# Fitting a minibinder to the strand and helix of a DUF2188 domain

The site on this DUF2188 domain-containing protein from Saccharopolyspora poses a mixed chemical problem. A strand offers backbone groups for hydrogen bonding, while its side chains and those of a nearby helix form a nonpolar surface interspersed with charges. A binder has to cover that surface while leaving each polar group a partner or access to water. The structures and binding effects described here all come from a prediction model, so they are plausible estimates and have not been measured.

Target sequence: MFEPVARWFAGVSDWHPLALYEIVLERNGPKWQVTYLMHGEQHARIGFESEADARRDVEYLMSRGPAGEQWHEAYPDR

Starting minibinder, 75 residues: GRVVRILKRAFFRFLRRQLPEALVPVMERNDFELGGPEPPARVRNPPGADTVVLELPDEPESRLVKALIRFVESQ

Modelled complex:
């Protein structure tokens, strides 16, 4: 099935348990998808044919989205 | 669920009112789902076509999908 490869979030602070915005990049074999969440709710899931295409559009989303300067990549070992 | 065709221009204009503006160009290039994970609306977006094909659930739980169904019914 799809496995998470990377995750980014924006609009979160130490005081707020859920990110306002979250992007999850996932892979299933040759297929890639990006899930966009608002307040922990999935709003959109977009399919891609390659990692390069998916990551290019994630970078675009982070640069132009509602919290472009405040996107942070999640660190899974915490 | 039901299947509906709608002009891309009208559909993406609706989406710009509902979602962060940056998402729309990404969605215009790809197939995608709205809402989810329990039954999303599915959007098939063939390259070069003037319309998208929407697969709409019977009992949507997402506010976004409910708004989409109301939009479709107004067309």
């Amino acid at each position: 099935m799809f496995e998470p490869v990377a995750r980014w979030f924006a609009g979160v602070s130490d005081w707020h348990p859920l990110a306002l915005y979250e992007i999850v990049l996932e892979r299933n074999g040759p297929k890639w998808q990006v899930t966009y969440l608002m307040h922990g709710e999935q709003h959109a899931r977009i399919g891609f044919e390659s990692e390069a295409d998916a990551r290019r559009d994630v970078e675009y989303l982070m640069s132009r989205g509602p919290a472009g300067e405040q996107w942070h990549e999640a660190y899974p070992d915490r | 669920g039901r299947v509906v065709r709608i002009l891309k221009r009208a559909f993406f204009r609706f989406l710009r009112r509902q979602l962060p503006e940056a998402l729309v160009p990404v969605m215009e290039r790809n197939d995608f789902e709205l809402g989810g994970p329990e039954p999303p609306a599915r959007v098939r977006n063939p390259p070069g076509a003037d319309t998208v094909v929407l697969e709409l659930p019977d009992e949507p739980e997402s506010r976004l999908v409910k708004a989409l169904i109301r939009f479709v019914e107004s067309q």

At the start, the binder's second helix lies across the site. Its A22 meets target R64, L23 rests against target Y36 and L61, and V26 sits among target I46, D57, Y60 and L61. Binder M27, N30 and F32 also touch target I46, and binder R29 forms a salt bridge with target D57. The backbones of binder D31, E33 and G35 hydrogen bond to those of target G47, R45 and H43, respectively. Binder L19 and L64 lean on target H43, and binder P20 on target Y36 and M38.

Each candidate is made from, and compared with, the working design, meaning the best one so far.

## The second helix and its approaches

A22P is computed to be favorable. Proline keeps the contact that alanine makes with target R64, so no new partner explains the gain. The position is at the beginning of the binder's second helix, where proline is often well accommodated, and its ring may help set the local backbone shape. A22P enters the working design.

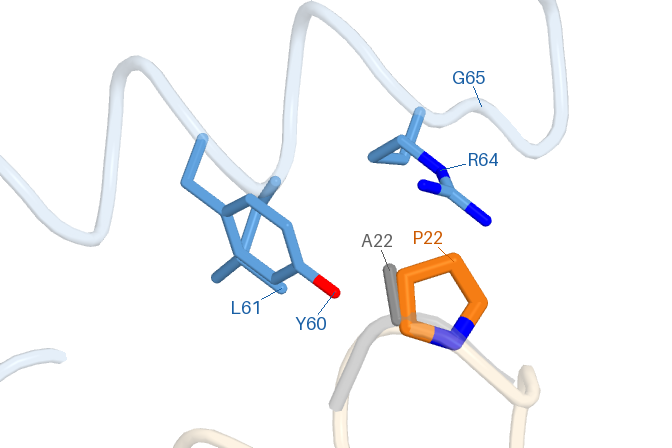
A22P is shown with the old side chain in gray, the new one in orange, and target Y60, L61, R64 and G65 in blue. These views use one predicted model apiece and draw its polar contacts as dashes; only those that persist from model to model count as bonds in the text.

L19I+P22E is predicted to be strongly deleterious. In the working design, binder loop residue L19 lies against target H43 and binder P22 against target R64, but the candidate cannot be placed reliably on the target. Isoleucine branches closer to the backbone than leucine, and glutamate trades a rigid ring for a flexible, charged chain. Either replacement could be responsible.

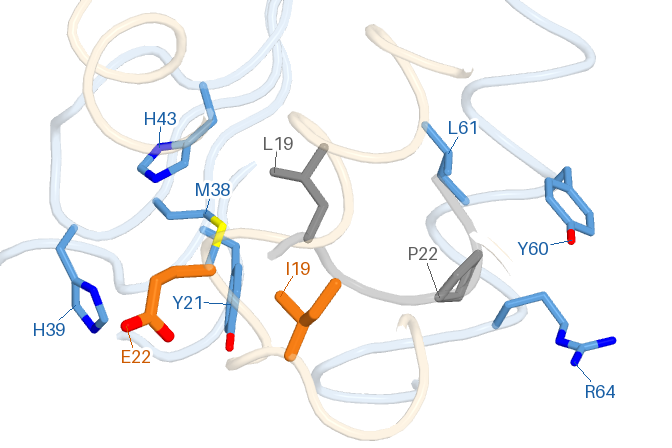
L19I+P22E is overlaid on the earlier design's pose, near target Y21, M38, H43, Y60 and R64.

V26F+R63K comes out far behind in the prediction, and no dependable binding geometry emerges. Binder V26 is surrounded by target I46, D57, Y60 and L61, whereas R63, in the binder's third helix, has no persistent partner. Crowding by a phenyl ring in a space that fits valine is the likelier cause, although the pair does not isolate it.

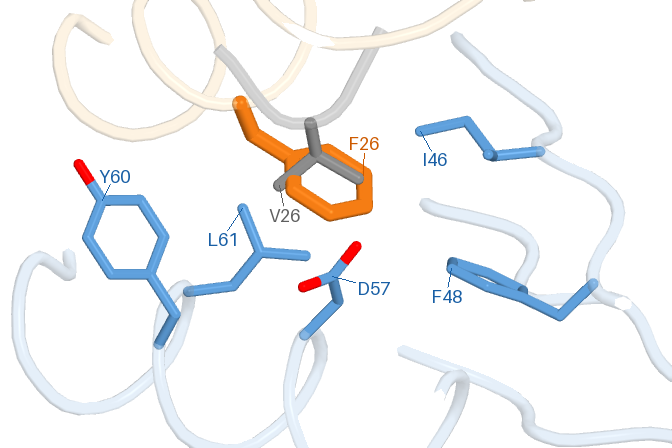
V26F is shown among target I46, F48, D57, Y60 and L61.

Q18F is predicted to destabilize the complex severely. This glutamine in the binder's first helix makes no lasting contact with the target, yet with phenylalanine the docking becomes uncertain. The contacts do not explain the result.

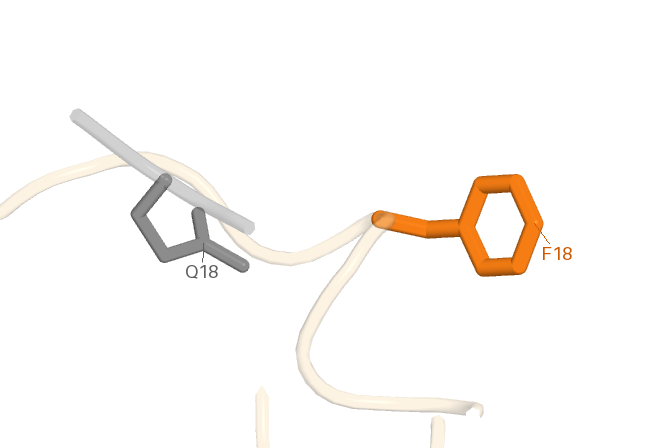
Q18F is superimposed on the earlier design's pose, with no target residue near enough to draw.

L23I+D31M is computed to be highly unfavorable, leaving the binder without a well-defined position. Beforehand, binder L23 fits against target Y36 and L61, and binder loop residue D31 shares a backbone hydrogen bond with target G47. Isoleucine may suit the helix or its packing less well, or methionine may reshape the loop that presents this bond. Their effects cannot be separated here.

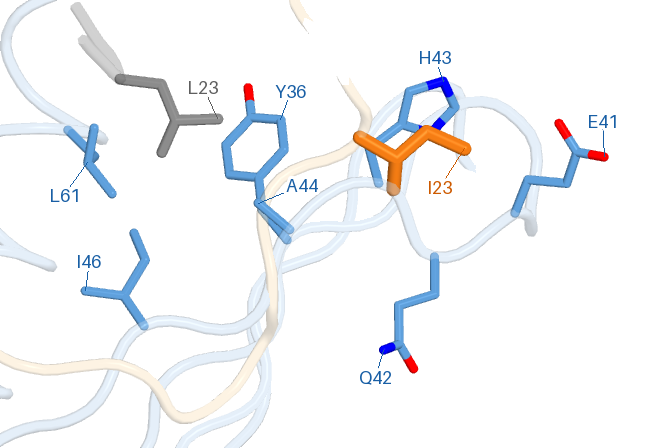
L23I is laid onto the earlier design's pose beside target Y36, H43, A44, I46 and L61.

With P22Y, the candidate comes out behind in the prediction. Proline touches only target R64, while tyrosine also reaches target Y36, G65 and P66, hydrogen bonds to Y36 and makes a backbone hydrogen bond with target Y60. However, binder P20 loses target Y36, and binder L23 loses target L61. The large ring seems to gain its contacts at the expense of its neighbors' packing, so P22 stays.

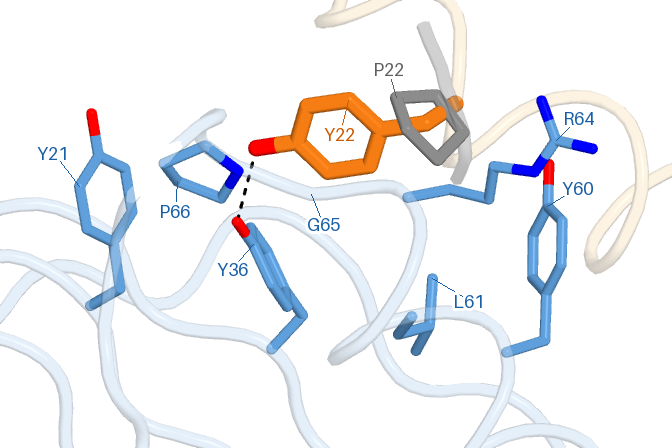
P22Y is shown with target Y21, Y36, Y60, L61, R64, G65 and P66.

## The strand pairing and the nonpolar center

L34A is predicted to be strongly deleterious. L34, in the binder's second strand, only grazes target H43 and A44, but the alanine candidate has no trustworthy placement. Because it lies between binder E33 and G35, both bonded to the target backbone, leucine may support the shape of this segment more than its own contacts suggest.

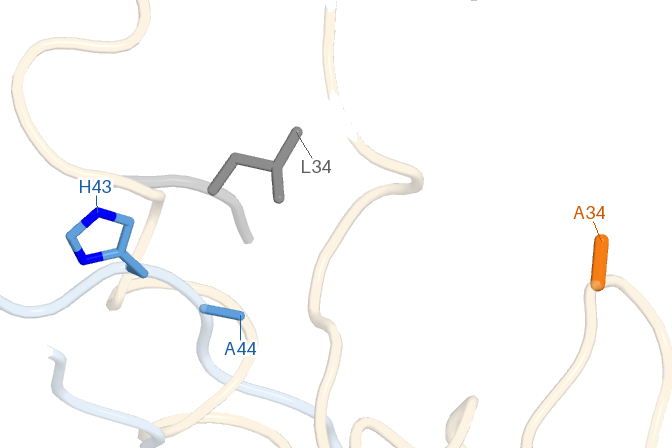
L34A is overlaid on the earlier design's pose next to target H43 and A44.

L23E is predicted to destabilize the complex greatly. Leucine in the second helix covers target Y36 and L61, and with glutamate the model settles on no convincing arrangement. A carboxylate here would probably have to shed water against a largely nonpolar surface, with no opposite charge to compensate.

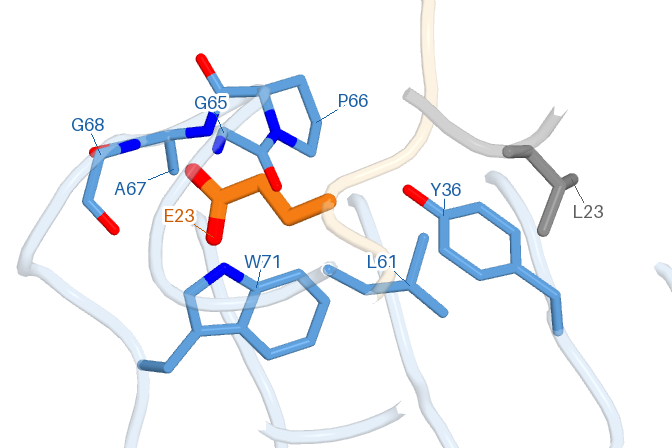
L23E is placed on the earlier design's pose among target Y36, L61, G65, P66 and W71.

The replacement P37D is computed to be very unfavorable. The binder's loop proline makes only glancing contact with target Q42, and the aspartate candidate cannot be docked with confidence. So faint a contact hardly accounts for the loss, though proline may restrain the loop just beyond the paired strand.

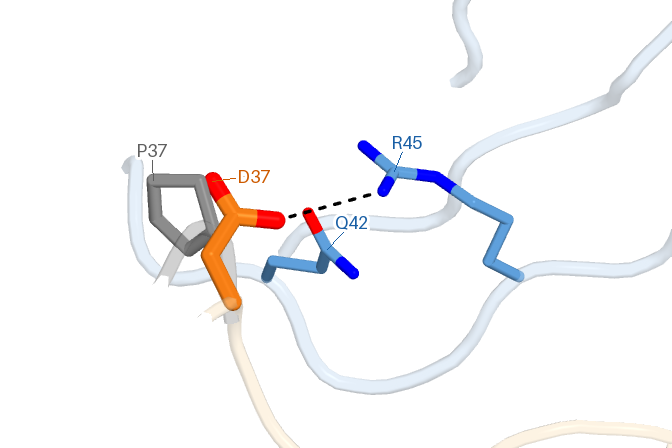
P37D is shown beside target Q42 and R45.

M27Y comes out far behind in the prediction. Methionine in the second helix rests on target I46, and tyrosine keeps that contact while adding target A44. Meanwhile, the backbone hydrogen bond between binder D31 and target G47 disappears. The rigid ring may be too bulky to let the adjoining binder loop settle against the target strand.

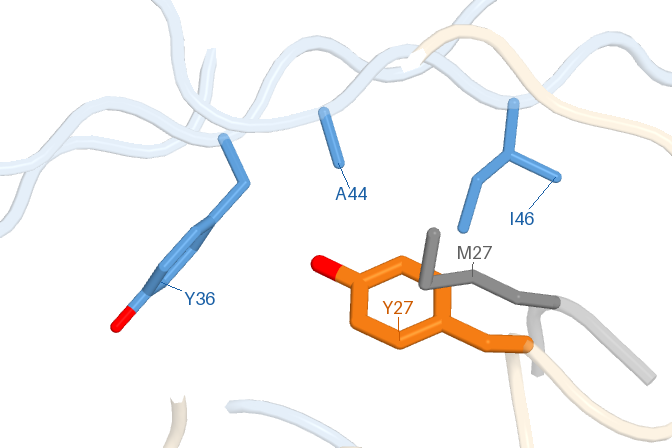
M27Y is shown with target Y36, A44 and I46.

V26S+M27F is predicted to be markedly deleterious. Serine hydrogen bonds to target D57 but gives up valine's packing against target I46, D57, Y60 and L61. Phenylalanine touches target A44 and I46, and binder P25 gains contact with target Y60. As with tyrosine at 27, the bond from binder D31 to target G47 is lost. This repetition suggests that aromatic rings fit poorly there, although removing valine's nonpolar surface may cost as much or more.

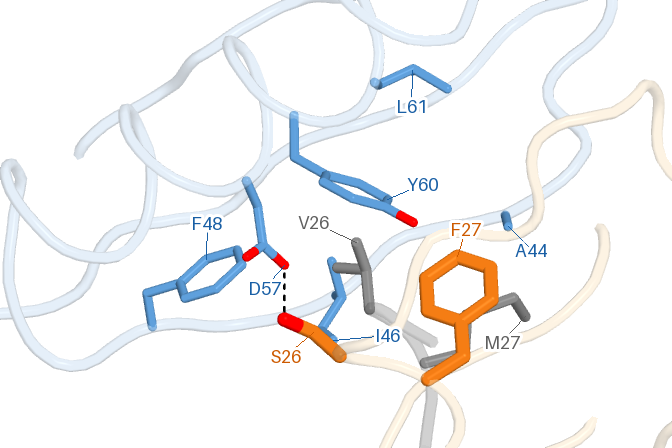
V26S+M27F is shown against target A44, I46, F48, D57, Y60 and L61.

## The rim of the interface

L7R+P25E is predicted to stabilize the complex. Position 7, in the binder's first strand, has no steady partner on the target before or after. In the second helix, P25 merely brushes target Y60, whereas E25 lies against that tyrosine, hydrogen bonds to it and forms a salt bridge with target R64. Glutamate complements both a hydroxyl and a positive charge, making it the more plausible source of the gain, though a contribution from R7 cannot be excluded. Both replacements join A22P in the working design.

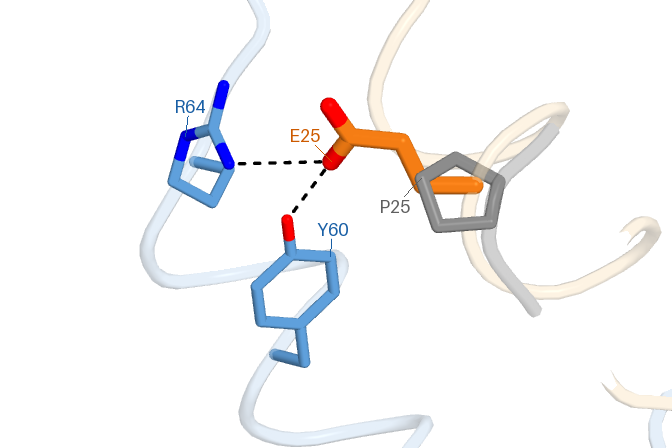
P25E is shown with target Y60 and R64.

Q18F, made on this updated working design, is predicted to be neutral. Where glutamine has no regular contact, phenylalanine just reaches target M38, and the salt bridge from binder E25 to target R64 drops out. The same replacement is severely unfavorable in the earlier background, so its computed effect depends on the rest of the binder. Q18 is retained.

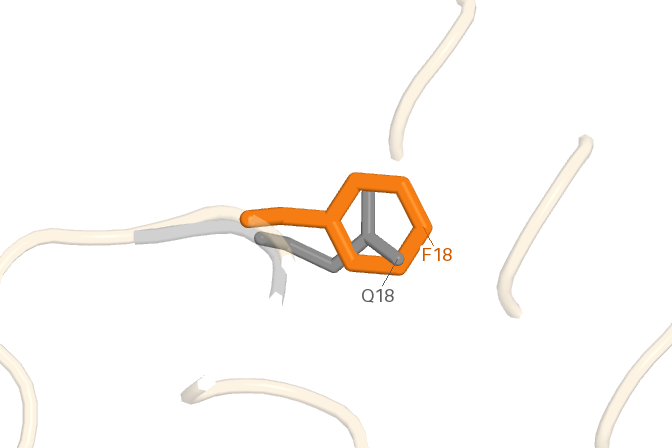
Q18F is shown with no target residue close enough to be included.

P22S+R63Y comes out about level in the prediction. Serine keeps proline's contact with target R64 and adds target L61, while binder position 63 skims target E41 as either arginine or tyrosine. Serine, like proline, is compact and common at the beginning of helices, which may explain why it is tolerated in this pair. Neither replacement is carried forward.

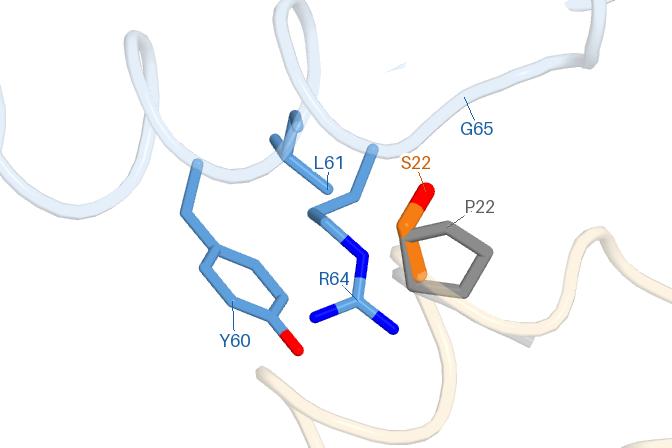
P22S is shown near target Y60, L61, R64 and G65.

E25L is computed to be unfavorable. Leucine can form neither the hydrogen bond to target Y60 nor the salt bridge to target R64, and it retains only a faint touch on Y60. Since binder R7 is still present, this candidate isolates the value of glutamate over leucine and supports the idea that this edge of the site prefers a polar partner.

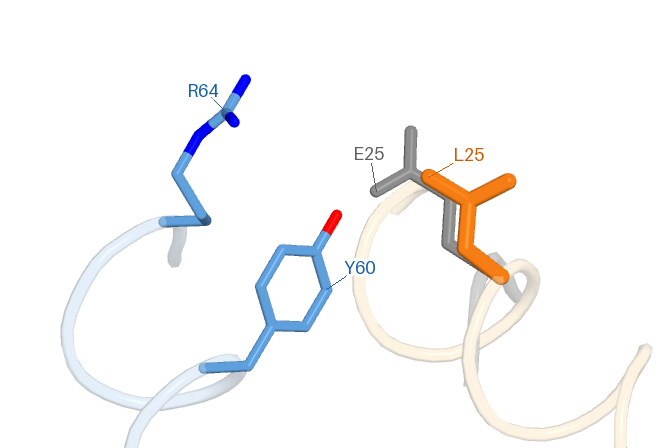
E25L is shown beside target Y60 and R64.

## The target strand and the surface around target I46

L34S is predicted to destabilize the complex. Both side chains make only marginal contact with target H43. Elsewhere, binder P37 settles against target Q42 and binder E25 loses its salt bridge with target R64, but that bridge also disappears in the neutral Q18F candidate, so it is an incomplete explanation. With alanine and serine both unfavorable, leucine's bulk may be needed to support the binder's own strand.

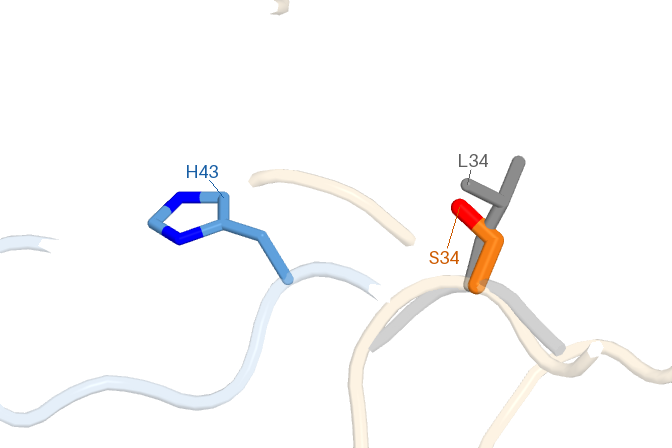
L34S is shown next to target H43.

M27L+N30Q is predicted to be beneficial. Leucine keeps methionine's contact with target I46 and extends to target A44. In the following binder loop, glutamine stays against I46 and, being one methylene longer than asparagine, also hydrogen bonds to target D57. Binder V26 and F32 both lose contact with target I46. The aromatic replacements at 27 also reach A44, so that contact alone is not enough. Leucine's smaller size, the new hydrogen bond or both may account for the gain, and both replacements are kept.

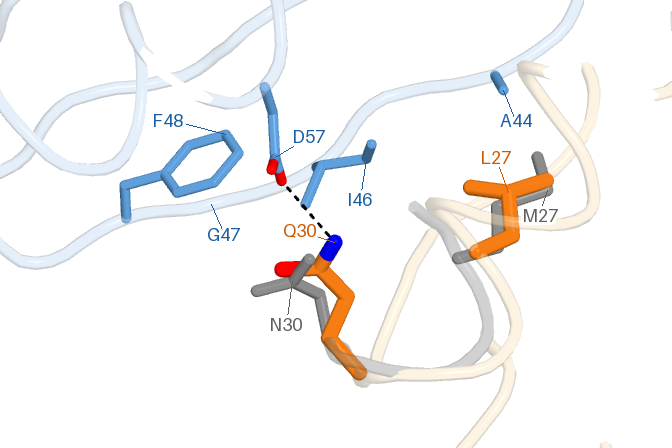
M27L+N30Q is shown with target A44, I46, G47, F48 and D57.

## The assembled interface

The best design overall carries L7R+A22P+P25E+M27L+N30Q. It comes out far ahead of the starting design in the prediction, and its interface is modelled with confidence.

Final sequence: GRVVRIRKRAFFRFLRRQLPEPLVEVLERQDFELGGPEPPARVRNPPGADTVVLELPDEPESRLVKALIRFVESQ

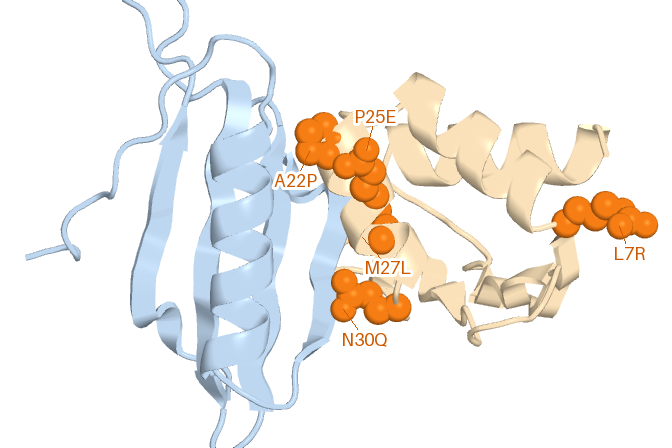
The whole final complex is shown with the target in pale blue, the binder in pale orange and the side chains that differ from the start as orange spheres.

For this target, the predictions favor a binder helix with moderately sized aliphatic side chains at its center: L23 against target Y36, A44 and L61, V26 against target D57, Y60 and L61, and L27 against target A44 and I46. A compact residue such as proline suits binder position 22, beside target R64. Binder P20 extends the covered surface to target Y36 and M38, and binder L19 and L64 to target H43.

Around that center, the predictions favor matched polar groups. Binder E25 hydrogen bonds to target Y60 and lies against it, while its salt bridge to target R64 comes and goes and is absent from the final model. Target D57 takes a salt bridge from binder R29 and a hydrogen bond from binder Q30. The backbones of binder E33 and G35 pair with the target strand, apparently supported by leucine at 34 and proline at 37.

The predictions disfavor a negative charge at binder position 23, tyrosine at 22 or 27, leucine at 25, a small side chain at 34 and aspartate at 37. Phenylalanine or serine at 26 and phenylalanine at 27 also look risky, though each appears only alongside another replacement. Overall, the modelled site favors snug nonpolar packing with polar partners at its rim, and larger rings that add contacts tend to disturb those already in place.